A site built mostly from β-strands poses a mixed chemical problem: a binder has to accommodate exposed backbone groups, greasy side chains and charged ones, all lying close together. Here the site belonged to an antibiotic biosynthesis monooxygenase from unclassified Gammaproteobacteria, and the binder was a nanobody. Every structure and outcome below is a computed prediction, untested by experiment.

Target sequence: MTVVLEGYIRVPPNEIKTLRYKLQAHIEQTLDEESCLAFEVTQDDHDPGVFHVFEKFVDEEAFNAHQARIKVSEWGAVSKNVIRFYCKRREA

Starting nanobody: QVQLQESGGGLVQPGGSLRLSCAASGRLSSDYLSSWFRQAPGKEREFVAVADEADGFTFYADSVQGRFTVSRDDAKNTVYLQMNSLKPEDTAVYYCAIGVIRDNEYEPEYWGQGTQVTVSA

Backbone model:
Amino acid sequence: MTVVLEGYIRVPPNEIKTLRYKLQAHIEQTLDEESCLAFEVTQDDHDPGVFHVFEKFVDEEAFNAHQARIKVSEWGAVSKNVIRFYCKRREA
Amino acid sequence: QVQLQESGGGLVQPGGSLRLSCAASGRLSSDYLSSWFRQAPGKEREFVAVADEADGFTFYADSVQGRFTVSRDDAKNTVYLQMNSLKPEDTAVYYCAIGVIRDNEYEPEYWGQGTQVTVSA
Repeated sequence: MTVVLEGYIRVPPNEIKTLRYKLQAHIEQTLDEESCLAFEVTQDDHDPGVFHVFEKFVDEEAFNAHQARIKVSEWGAVSKNVIRFYCKRREA
Repeated sequence: QVQLQESGGGLVQPGGSLRLSCAASGRLSSDYLSSWFRQAPGKEREFVAVADEADGFTFYADSVQGRFTVSRDDAKNTVYLQMNSLKPEDTAVYYCAIGVIRDNEYEPEYWGQGTQVTVSA
């Protein structure tokens, strides 16, 4: 069963510029993972501090490995103060 | 301890509207967020909408953006989901949830029992 995570993050106003600068590398690194089927992080059209998140991985083991990797990554460091609203589900 | 009760579900034709209510009982701290989820037959529960009363922030799943509106009446301790332009794919059991931010992540803590919404000709 694939794992889908979707939702959003809220970024402190004074951290938006730094996070946006690092975001492209984070997306590219995640999409290079063979077990990542989709990874989208896009800034909201109306609230510059909100980013929409959609992620899809081949299974839960792949998702958990990704989570462990980003926790110690440069992205993990620059995003430590964001507030996360995520909903995880499994799909066939 | 918080208890949630949804109401307002029912059968409606495509293009119609419904307003769901979620009445909360018990004590709520000011740091709770109100959210709506739904579960269609054969699928896992999915996010619909969230509202943060403290700053008025709202966010909607792409599938309902522009059609659904979340609101709150503090005097009645009630959260609402106004659903307009309903489609058959909106058919689901709708759940109200109240949660908090823990370790910078939203965690639903209390769930209602659900109310059925059926959109059919």

Residues are numbered sequentially along each chain, without an antibody numbering scheme. Changes always refer to the binder, and the starting design was the first running best.

Round 1 combined Val50→Ile in CDR2 with Asn104→Tyr in CDR3. The valine had touched target Phe85, while the asparagine lay against target Ile83 and shared a backbone hydrogen bond with Arg84. The pair was flagged as probably looser than the running best. Ile50 still met Phe85, but the binder shifted: Tyr104 bonded to the backbone of target Tyr86, and binder Ile101 left Ile83. The extra bulk may have pushed CDR3 out of register.

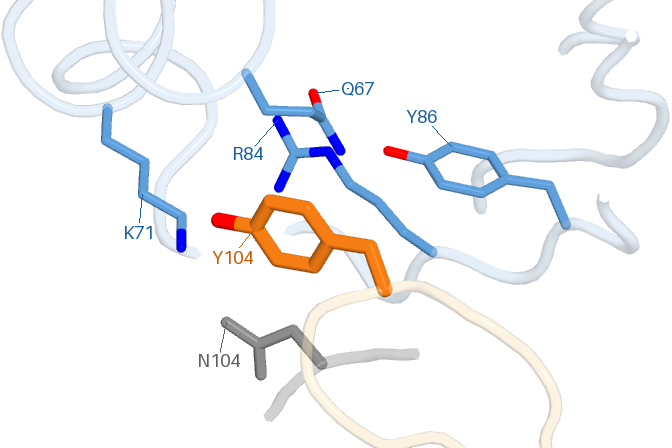
Asn104→Tyr near target Arg84 and Tyr86, with the old binder laid onto the new pose, the old side chain gray, the new one orange and target residues blue. Each close-up shows one of several predicted models, with close polar atoms joined by dashes; the text counts only contacts that most of the models share.

Round 2 tried Asp52→Thr, at a CDR2 salt bridge to target Arg10, and Glu105→Gln, at a CDR3 contact with target Arg84. This binder was predicted to underperform the running best. Gln105 kept its contact, but Thr52 made no lasting one, so the lost charge pairing was a plausible cause.

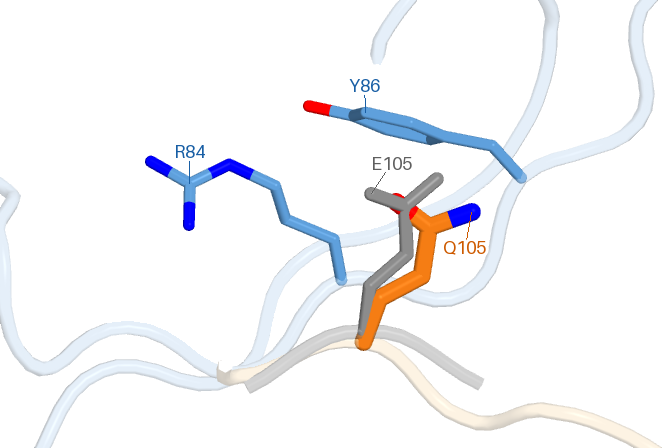
Glu105→Gln beside target Arg84 and Tyr86.

Round 3 paired Asn104→Ser with Tyr106→Ile. Like Asn104, Tyr106 in CDR3 had bonded to the backbone of target Arg84, and it also rested against Phe85. Carrying both, the binder was expected to attach far less firmly. It had no reliable placement, perhaps because both residues pairing with that strand had been disturbed.

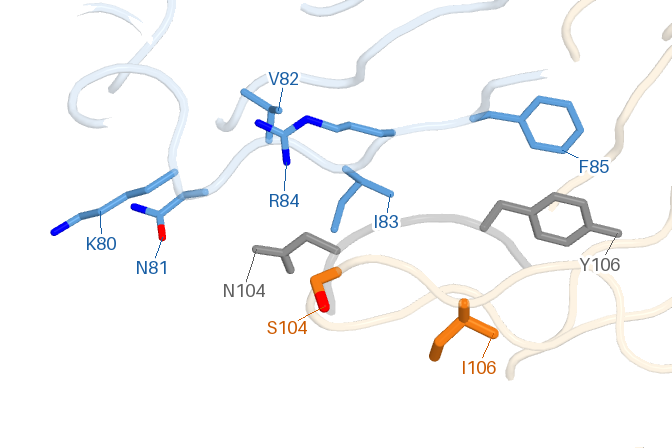
Asn104→Ser and Tyr106→Ile, laid onto the earlier pose along target Lys80 to Phe85.

Round 4 brought Tyr106→Gln together with Phe57→Val, whose CDR2 ring had covered target Tyr8, Arg10 and Val50. Predicted binding was much looser. No convincing complex emerged, and either missing ring could have been responsible.

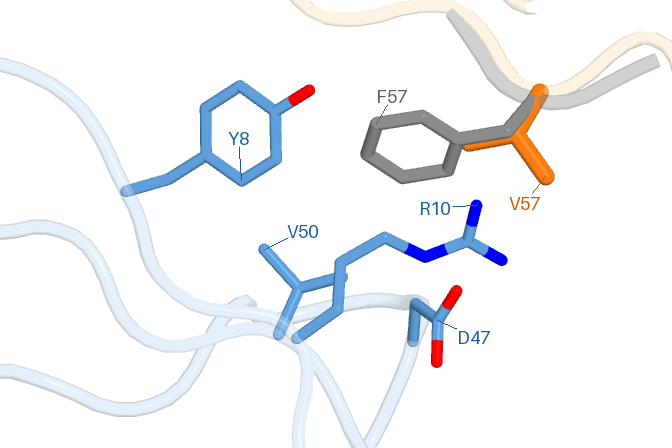
Phe57→Val, laid onto the earlier pose near target Tyr8, Arg10 and Val50.

Round 5 made Tyr106→Leu alone, at the contact with target Arg84 and Phe85. This binder fell far short of the running best in predicted affinity, and its placement was uncertain. Leucine is hydrophobic and offers the same backbone groups, so tyrosine's larger, flat side chain probably supplied something that greasiness alone could not.

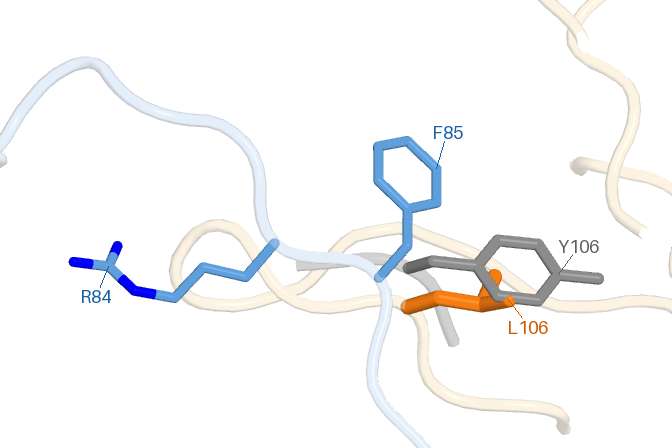
Tyr106→Leu beside target Arg84 and Phe85.

Round 6 joined Ser35→Tyr, at a CDR1 position without a lasting target contact, to Tyr106→Asp at the Phe85 contact. The binder was expected to hold much less firmly. With no trustworthy pose, the new tyrosine could not be judged, but it evidently did not make up for the old one.

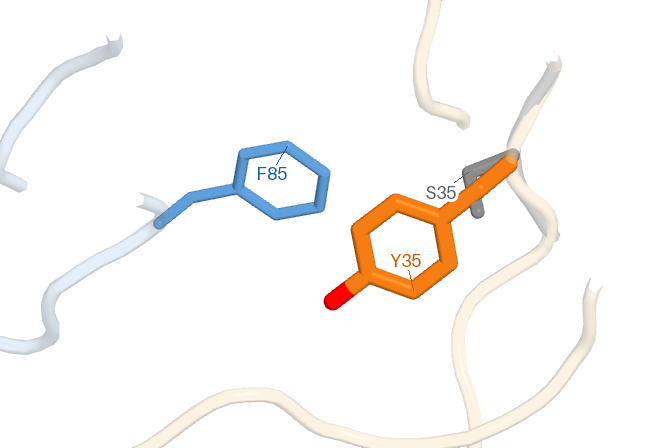
Ser35→Tyr, laid onto the earlier pose near target Phe85.

Round 7 coupled Tyr106→Asp with Asp55→Tyr, which replaced another CDR2 salt-bridge partner of target Arg10. The pair was flagged as probably far looser. Again the complex was unresolved, and the change at 106 could have sufficed to explain it.

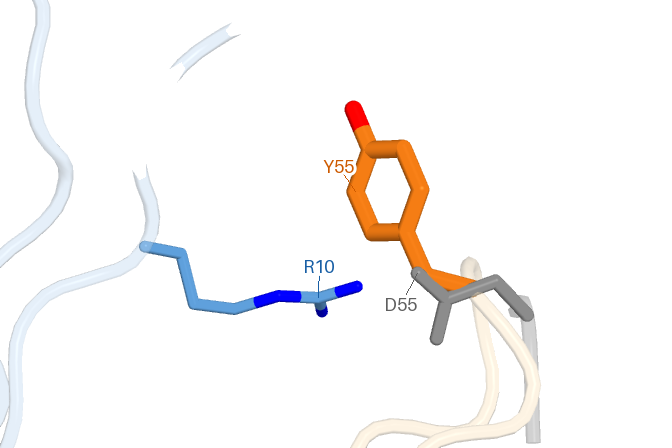
Asp55→Tyr, laid onto the earlier pose near target Arg10.

Round 8 introduced Ser34→Pro in CDR1 and Ala54→Val in CDR2, where neither original residue had consistently touched the target. This binder was predicted to outbind the running best, and replaced it. Val54 reached target Arg10, binder Asp52 gained a hydrogen bond to Tyr8, and framework Phe47 met Cys87. Binder Asp55 and Phe57 both lost Arg10, with Asp55 now near the like-charged target Asp47. Valine may have covered arginine's hydrocarbon stem, while proline, still making no contact, may have stiffened the binder.

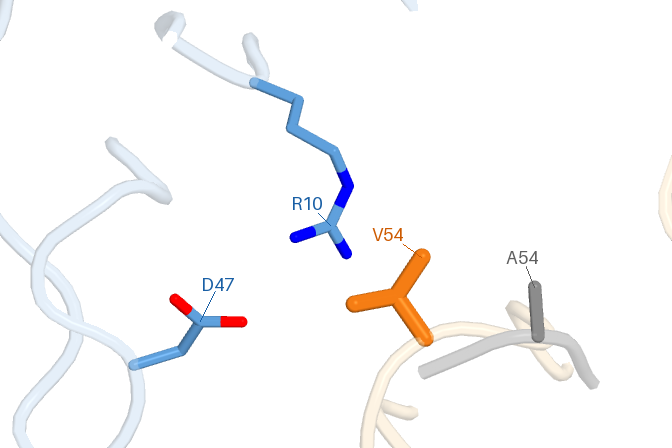
Ala54→Val near target Arg10 and Asp47, with the old binder laid onto the new pose.

Round 9 tested Phe59→Leu and Asn104→Ser. Phe59 in CDR2 had by now covered target Gly7, Tyr8 and His52, and Asn104 had added a hydrogen bond to the Lys80 backbone. Carrying these, the binder was modelled to attach far less firmly. The pose moved, Leu59 only grazed Tyr8, and Ser104 kept its hydrogen bonds but lost Ile83. Reduced nonpolar contact at either position was a likely cause.

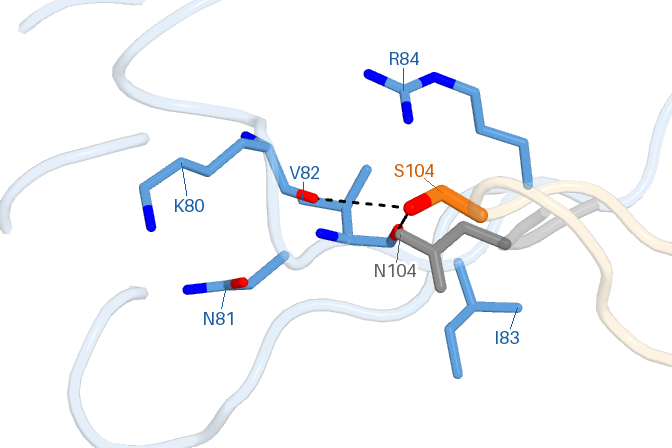
Asn104→Ser along target Lys80 to Arg84.

Round 10 combined Asn104→Leu, beside target Lys80, Ile83 and Arg84, with Pro108→Ala at a noncontacting CDR3 position. The pair came out as probably tighter and was carried forward. Leu104 gave up the Lys80 bond, kept the Arg84 backbone bond and nestled against Asn81 and Ile83. Nonpolar packing seemed more useful here than a side-chain hydrogen bond, although Ala108, still off the target, may have contributed.

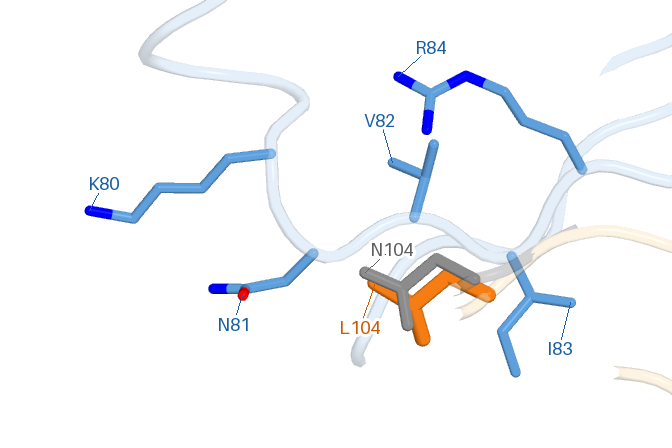
Asn104→Leu along target Lys80 to Arg84.

Round 11 made Val54→Gln at the contact with target Arg10. This binder roughly matched the running best in predicted affinity and was not kept. Glutamine also leaned against Arg10, suggesting that the contact did not need a strictly hydrophobic residue.

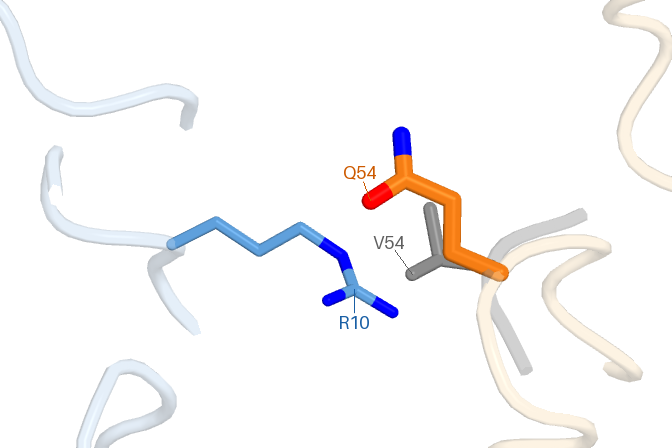
Val54→Gln beside target Arg10.

Round 12 tried Glu109→Leu, at a CDR3 residue with no persistent target contact. Carrying it, the binder was expected to attach more firmly, and it became the running best. Leucine made no such contact either, so the contacts left the gain unexplained.

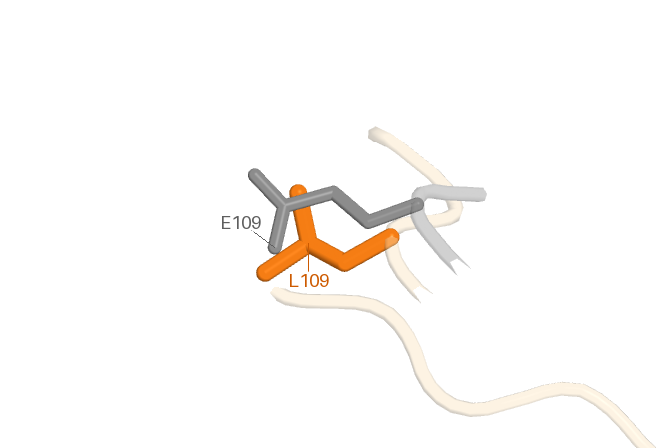
Glu109→Leu, with no target residue close enough to draw.

Round 13 paired Phe59→Leu with Tyr106→Asp, replacing the rings against target Tyr8 and Phe85, respectively. Predicted binding was far looser. No dependable pose remained, as in every earlier round that replaced Tyr106.

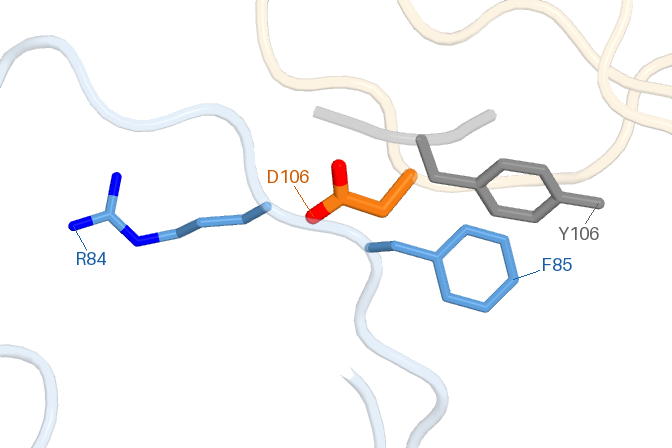
Tyr106→Asp, laid onto the earlier pose near target Arg84 and Phe85.

Round 14 made Leu28→Ile in CDR1 and Glu53→Ser in CDR2, neither at a lasting contact. This binder was predicted to outbind the running best, and both changes were kept. The new residues also stayed clear of the target, so any effect was presumably indirect, through loop shape or overall charge.

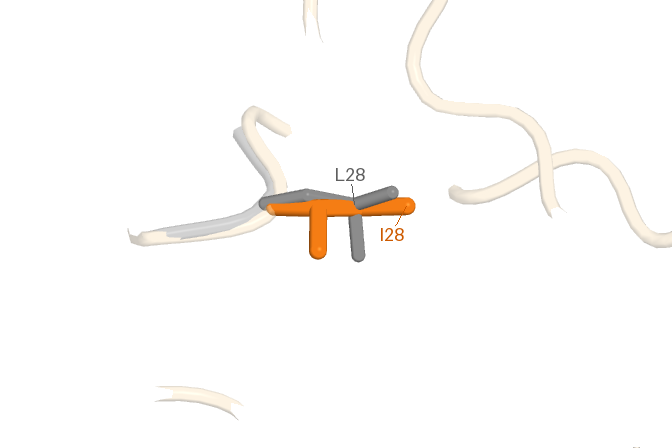
Leu28→Ile, with no target residue close enough to draw.

Round 15 combined Leu33→Tyr, at a CDR1 contact with target Phe85, and Phe59→Val, over target Gly7, Tyr8 and His52. The binder was expected to attach much less firmly. Tyr33 retained Phe85, but Val59 reached only Tyr8 and Val50, and binder Phe47 lost both Phe85 and Cys87. Valine may have been too small, or tyrosine may have crowded Phe47.

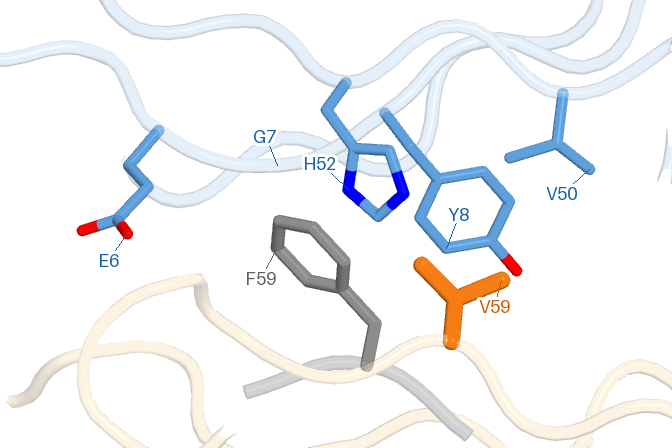
Phe59→Val near target Gly7, Tyr8, Val50 and His52.

Round 16 put Phe57→Leu, at the contact with target Tyr8 and Val50, alongside Tyr106→Met at Phe85. The pair was flagged as probably far looser. The pose was indeterminate, so these aliphatic side chains apparently could not jointly stand in for the rings.

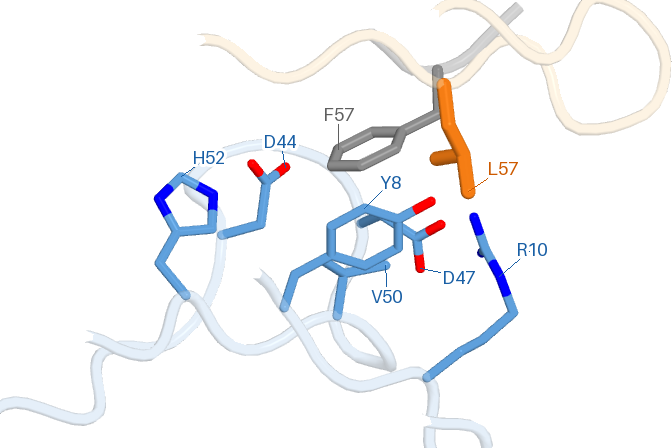
Phe57→Leu, laid onto the earlier pose near target Tyr8, Arg10 and Val50.

Round 17 tried Asp52→Glu, where aspartate had engaged target Tyr8 and Arg10, with Tyr106→His at Phe85. This binder was predicted to underperform by a wide margin, and it could not be placed reliably. Histidine's smaller, more polar ring may have been inadequate, though the longer acid could also have interfered.

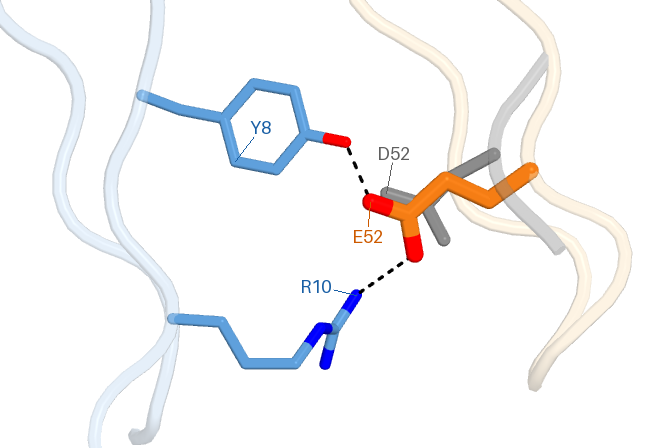
Asp52→Glu beside target Tyr8 and Arg10.

The best design overall came from round 14 and carried Leu28→Ile, Ser34→Pro, Glu53→Ser, Ala54→Val, Asn104→Leu, Pro108→Ala and Glu109→Leu. It was predicted to bind far better than the start, with a confidently modelled interface.

Final nanobody: QVQLQESGGGLVQPGGSLRLSCAASGRISSDYLPSWFRQAPGKEREFVAVADSVDGFTFYADSVQGRFTVSRDDAKNTVYLQMNSLKPEDTAVYYCAIGVIRDLEYEALYWGQGTQVTVSA

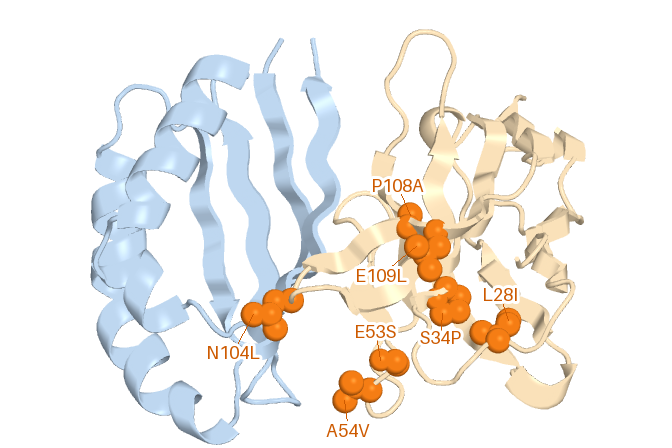
The final complex, with the target pale blue, the binder pale orange and side chains that differ from the start as orange spheres.

The predictions favored a binder that paired its backbone with target Arg84 through positions 104 and 106, keeping tyrosine at 106 against Phe85. Every variant lacking that tyrosine fared far worse, including the lone leucine change. At 104 they favored leucine against target Ile83, while variants with serine or tyrosine lost ground, always in company with another change. Binder Leu33, Phe37, Phe47 and Val50 completed the nonpolar cover over target Phe85 and Cys87, and framework Glu44 and Glu46 formed salt bridges with target Arg90 and Arg89.

Around target Tyr8 and Arg10, the predictions favored phenylalanines at 57 and 59, aspartate at 52, and either valine or glutamine at 54, although 52, 57 and 59 were never changed alone. They argued against shrinking the interface rings or removing the charge at 52, and left room for gains at positions that did not touch the target.